Editing a minibinder against N-formylglutamate amidohydrolase

The target was N-formylglutamate amidohydrolase from Pirellulaceae: MTSPEWLITCEHGGNLVPKPFQSHFATPGAARALNSHRGYDPGALEAATQFAKAQVAELISSETTRLLVDLNRSQDNPGLYSPFTSNLSASQRATLLDDWYYPYRKQVEGELRSRIQSAGCVVHLSIHTFTPRFKGTWRPIDVGFLFDPVRAGEAAFCQAWLSDVKRKHPRVRAVANQPYAGTDDGFTTALRQKFADSNYLGIEVEISHRFWKRSPQSQKNIVRALLETIPPH

The starting minibinder was: MKSDKELFELMVKLGKLESDPDLNFNATPEIKKKRYEIIEEILGLGENFEELYDAFVEYLEDNYGDQELGYDKLFEVFKEWRKSR

Every structure and binding effect described here was predicted by computation rather than measured.

The first variant made two edits in the binder's loops, G46V and L69M. Gly46 had no lasting target contact, while Leu69 lay against target Trp138, their backbones joined by a hydrogen bond. The prediction for this pair: probably a better binder. Met69 kept both interactions and Val46 made none, but the binder shifted, bringing its Phe25 to target Asn77 and Tyr180 and its Ala27 to target Gly79. The gain may have come from that repositioning. This variant became the current lead.

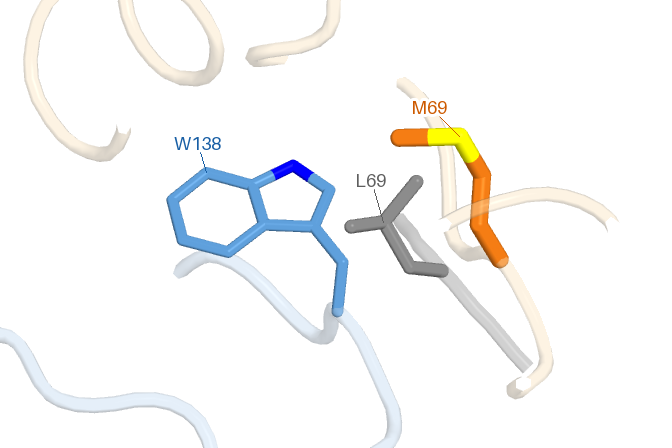
L69M beside target Trp138, with the old side chain gray, the new one orange and target residues blue. These views use one predicted model apiece and draw its polar contacts as dashes; the description keeps to bonds found in a majority of the models.

Next came L60M and Y71T. Binder Leu60 touched target Trp138, and Tyr71 rested on target Gly136 with a hydrogen bond between their backbones. The variant was predicted to be a weaker binder than the current lead and was dropped. Met60 still reached Trp138, but Thr71 offered Gly136 only a side-chain hydrogen bond. The binder also moved, taking its Phe8 and Val12 off target Phe134, so poorer hydrophobic packing was a plausible cause.

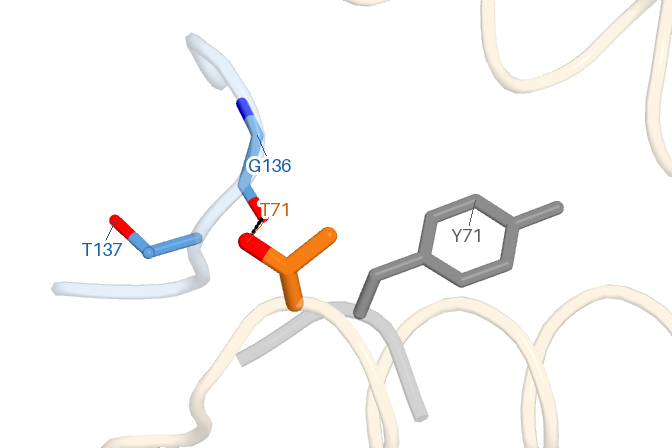
Y71T with target Gly136 and Thr137.

K32F and R35K altered the binder's third helix. Lys32 had hydrogen-bonded to the backbones of target Gly79 and Tyr81 and touched Gly79 and Pro83; Arg35 had no steady partner. Following these edits, the binder was expected to hold the target more tightly. Phe32 settled against target Pro78 and Gly79, while Lys35 stayed out of contact. A proline and a glycine offer a good resting surface for an aromatic ring, which may explain the gain, although the edits were not separated. Both were carried forward.

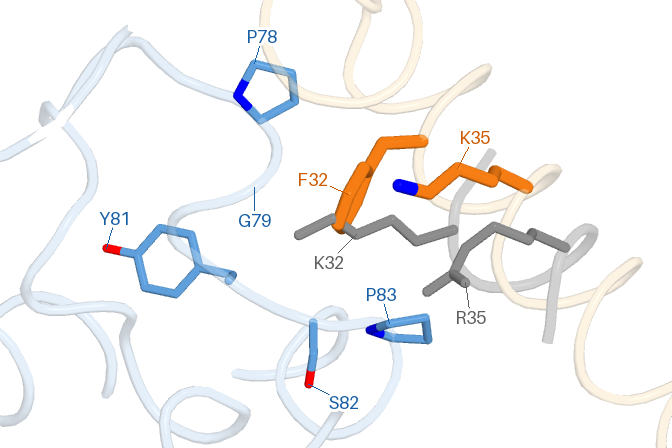
K32F and R35K with target Pro78, Gly79, Tyr81 and Pro83.

P29L and F56M replaced binder residues that lay against target Pro78 and Phe134, respectively. The modelled interaction suffered, and the current lead stayed. Leu29 only grazed Pro78, while Met56 still met Phe134. Either the looser proline contact or the loss of an aromatic partner for Phe134 could have been responsible.

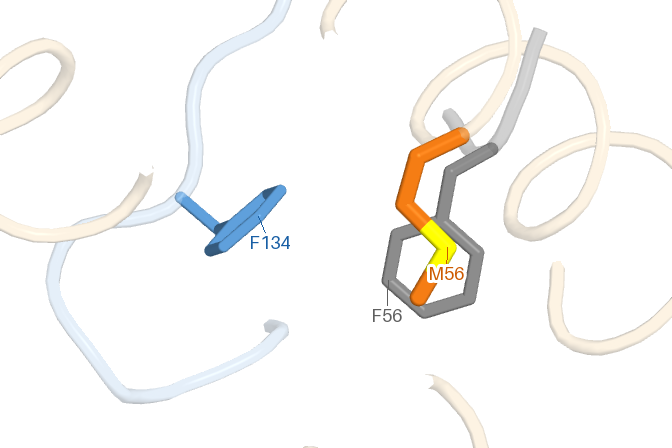
F56M beside target Phe134.

L14Q and G65M followed. Binder Leu14 scarcely reached target Arg133, and the backbone of Gly65 hydrogen-bonded to target Arg173. The computed verdict: probably a neutral change. Gln14 brushed target Arg38, and Met65 kept the backbone bond while extending over target Pro140, Arg173 and Arg210. Added contact thus brought no net benefit, and neither edit was kept.

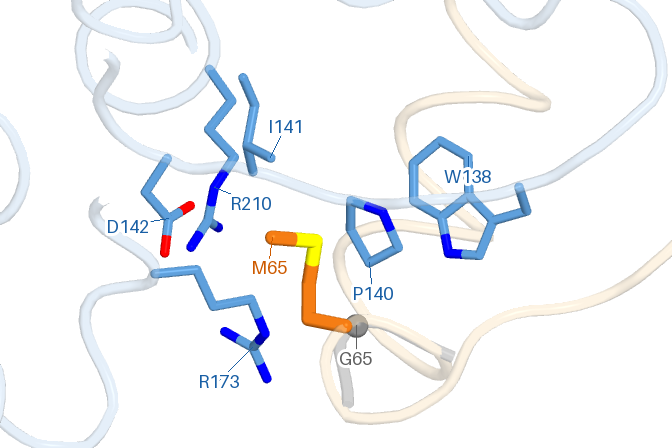
G65M with target Trp138, Pro140, Arg173 and Arg210.

I31L changed a binder residue with no persistent contact, and E50D shortened one that formed salt bridges with target Arg38 and Arg133. This variant was predicted to be about as effective a binder as the current lead, which remained in place. Leu31 stayed clear of the target and Asp50 kept both bridges, suggesting that charge mattered more than length at position 50.

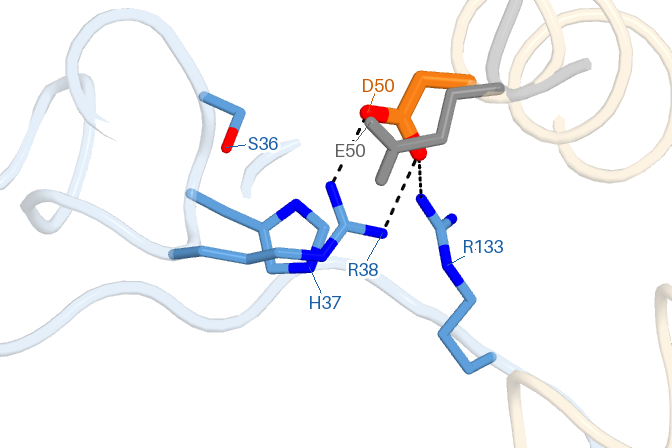
E50D with target His37, Arg38 and Arg133.

The next pair was L10K and Y36W. Binder Leu10 had no regular partner, while Tyr36 sat against target Leu67 and Pro83. With these edits, the design was expected to bind more tightly. Lys10 made no steady contact, but Trp36 kept the tyrosine's partners and also reached target Ala33, Arg38 and Phe84. The larger ring probably filled this mostly nonpolar patch more completely, though a contribution from L10K could not be excluded. Both edits entered the current lead.

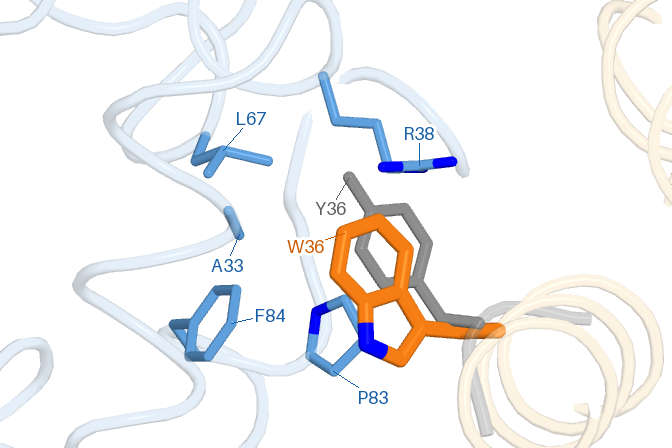
Y36W among target Ala33, Arg38, Leu67, Pro83 and Phe84.

F32V and W36V exchanged the binder's ring on target Pro78 and Gly79, and its ring in the patch around target Leu67, for valines. The predicted interaction suffered greatly, and the variant was discarded. Val32 reached only Pro78, and Val36 had no stable contact. Valine is hydrophobic but was apparently too short to replace these rings, and its branched side chain also suits helices poorly.

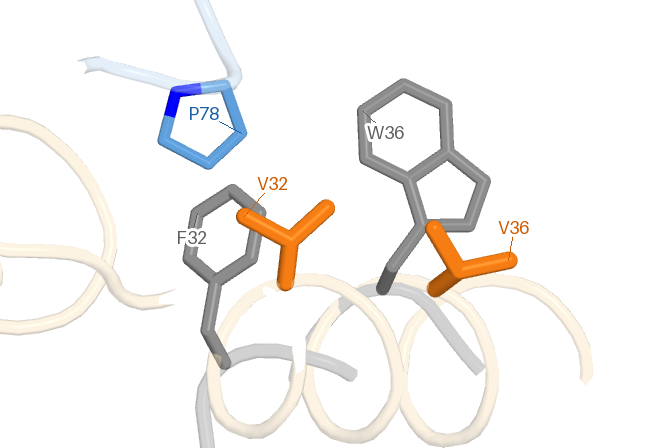
W36V and F32V with target Pro78, the old binder superimposed on the new pose.

W36S was then combined with E61L. Binder Trp36 occupied the same patch, while Glu61 touched target Trp138 and formed salt bridges with Arg173 and Arg210, close to the target's like-charged Asp142. The prediction here: probably a worse binder. Ser36 merely skimmed target Pro83. Leu61 lay against target Trp138, Pro140 and Arg210, relieving the repulsion but giving up the bridges. The vacated patch and the missing charge were both likely costs, and the edits were not retained.

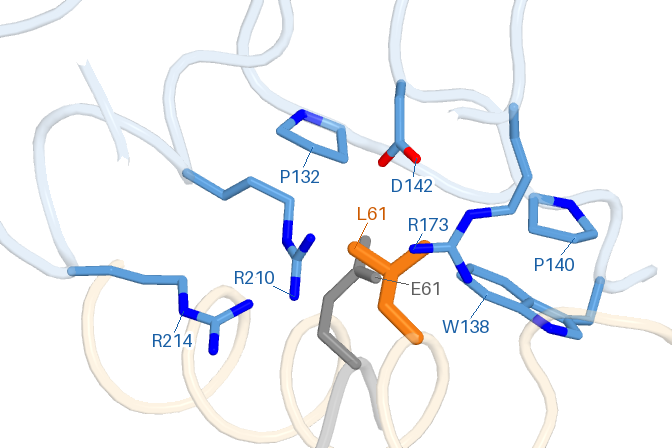
E61L with target Trp138, Pro140, Asp142, Arg173 and Arg210.

L14K and E18D lay in the binder's first helix. Leu14 lightly touched target Arg38 and Arg133. Glu18 formed salt bridges with both, and hydrogen-bonded to target His37 and, through its backbone, Tyr180. The variant was computed to be a much weaker binder than the current lead and was rejected. Asp18 held only Arg133, and Lys14 placed a positive charge near that arginine. Shorter reach and repulsion probably combined to disturb this charged network.

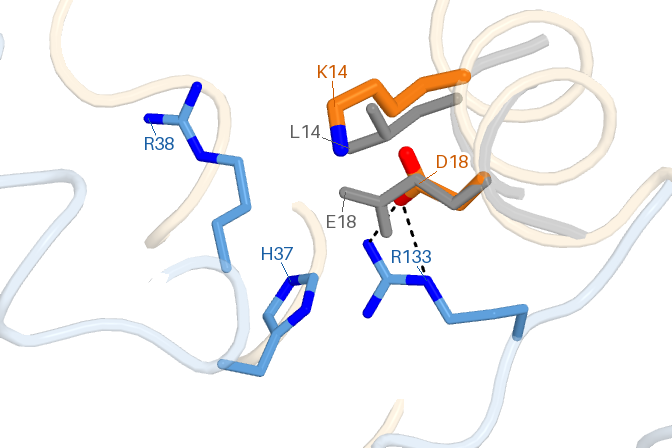
E18D and L14K with target His37, Arg38 and Arg133.

K16F and Y71R changed binder Lys16, which leaned on target Lys135, and Tyr71, the partner of target Gly136. After these edits, the design was expected to bind far less tightly, so neither was kept. Phe16 still touched Lys135, and Arg71 retained the backbone bond but no longer rested on Gly136. Elsewhere, binder Glu18, Glu50 and Glu58 lost their links to target His37, Arg133 and Arg214, respectively. The tyrosine may have helped to seat the binder, but the local changes hardly explained so large a drop.

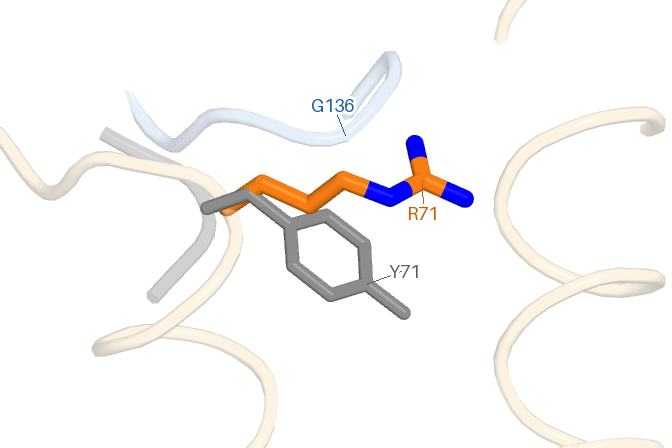
Y71R beside target Gly136.

S19D and D54R came next. Binder Ser19 was at the fringe of target Lys135 and Tyr180, and Asp54 formed salt bridges with target Arg133 and Lys213. The modelled interaction suffered badly, leaving the current lead unchanged. Asp19 gained bridges to Arg133 and Lys135, but Arg54 found no steady partner, and binder Glu50 also lost Arg133. Reversing a charge that faced basic residues seemed to outweigh the new bridges.

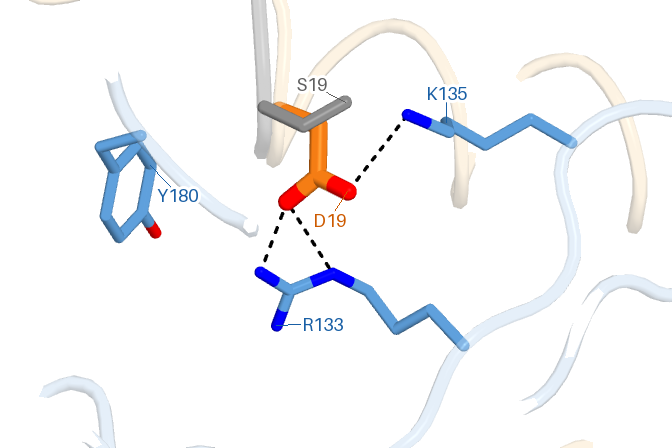
S19D with target Arg133, Lys135 and Tyr180.

F32Y and Y71N revisited binder Phe32, on target Pro78 and Gly79, and Tyr71, on target Gly136. The computed result: probably a far worse binder. Both new residues kept the old contacts, so these did not explain the outcome. As in the Y71T variant, binder Phe8 and Val12 left target Phe134 and Glu18 lost target His37, again hinting that Tyr71 helped position the binder. The variant was set aside.

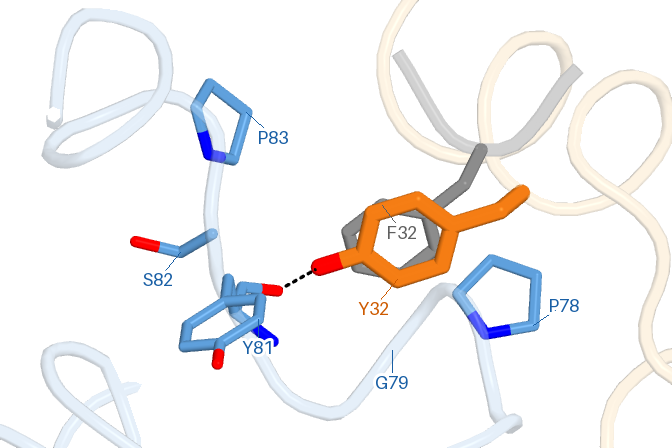
F32Y with target Pro78, Gly79, Tyr81 and Pro83.

N24M was paired with E50D. Binder Asn24 made glancing contact with target Arg73, Asn77 and Tyr180, and Glu50 bridged to target Arg38 and Arg133. The variant was predicted to bind about as well as the current lead and was not adopted. Met24 lay against Tyr180, and Asp50 again kept both bridges. Binder Glu18 lost its bridge to Arg133 and its backbone bond to Tyr180, losses that were apparently tolerated or offset.

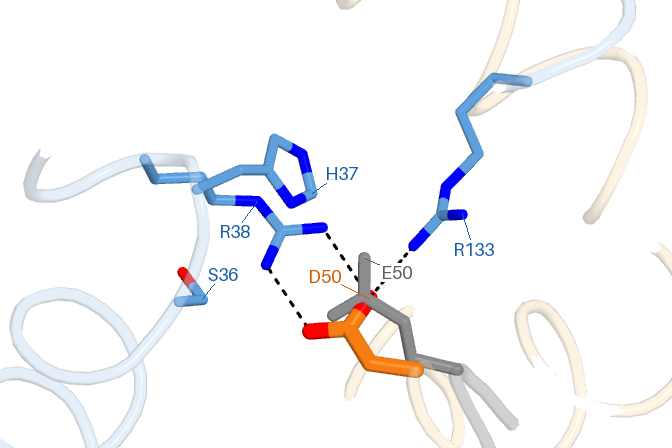
E50D with target Ser36, His37, Arg38 and Arg133.

E18K and N24G replaced the binder glutamate that engaged target His37, Arg38, Arg133 and Tyr180, along with the lightly engaged Asn24. Following these edits, much looser binding was expected, and the current lead stood. Lys18 lay against the like-charged Arg133, and Gly24 just brushed target Asn77. Binder Glu50 and Asp54 also lost bridges to target Arg133 and Lys213, respectively. As with the E18D variant, disruption of the charged network was the likely reason.

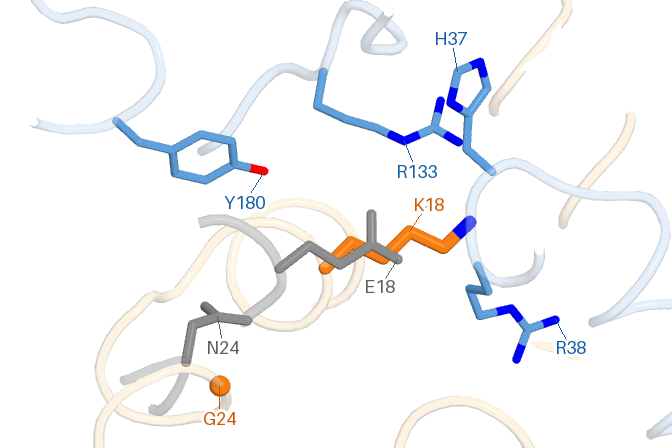
E18K and N24G with target His37, Arg38, Arg133 and Tyr180.

G15P and E68D changed binder Gly15, which faintly touched target Arg133, Phe134 and Lys135, and Glu68, which rested on target Arg139. The predicted interaction suffered, and the edits were dropped. Pro15 pressed against Arg133 and Lys135, and Asp68 gained a salt bridge to Arg139, but binder Glu18 and Phe25 lost contacts with target Tyr180. Proline cannot donate a backbone hydrogen bond and may have distorted the first helix.

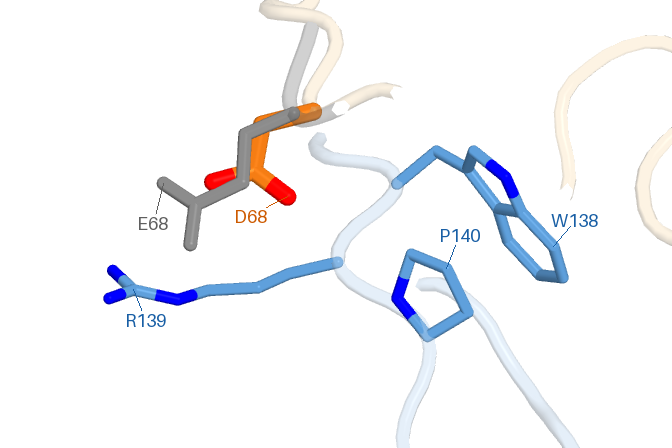
E68D with target Trp138, Arg139 and Pro140.

The best design overall carried L10K, K32F, R35K, Y36W, G46V and L69M, and was predicted to bind far better than the start: MKSDKELFEKMVKLGKLESDPDLNFNATPEIFKKKWEIIEEILGLVENFEELYDAFVEYLEDNYGDQEMGYDKLFEVFKEWRKSR

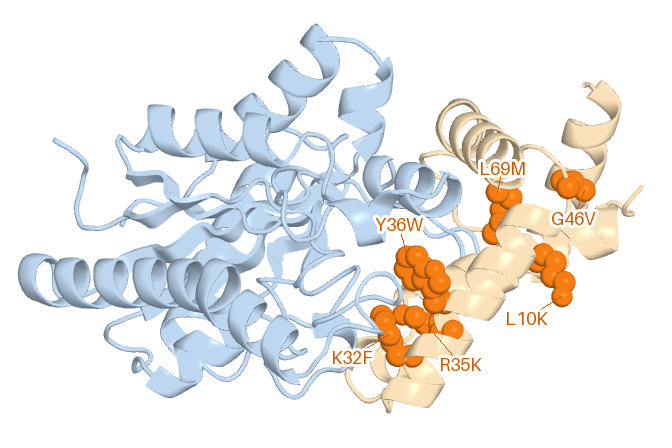
The final complex, with the target pale blue, the binder pale orange and side chains that differ from the start as orange spheres.

The predictions favored a binder with large aromatic side chains on its third helix: Phe32 against target Pro78 and Gly79, and Trp36 in the patch around target Leu67, Pro83 and Phe84. The favored design also surrounded target Phe134 and Trp138 with hydrophobic residues, including binder Phe8, Met11, Val12, Tyr53, Phe56, Val57, Leu60 and Leu74. Its Met69 and Tyr71 bonded backbone to backbone with the same target loop, and every variant lacking Tyr71 fared worse, though always alongside another edit.

The target's basic residues were best met by acids. Binder Glu18 appeared to need both its charge and its length to span target His37, Arg38 and Arg133, whereas position 50 accepted either acid. Binder Asp54 paired with target Arg133 and Lys213, and Glu61 with target Arg173 and Arg210. With the caution that edits came in pairs, the predictions argued against positive charge at binder positions 14, 18 and 54, small side chains at 32 and 36, and proline within the first helix.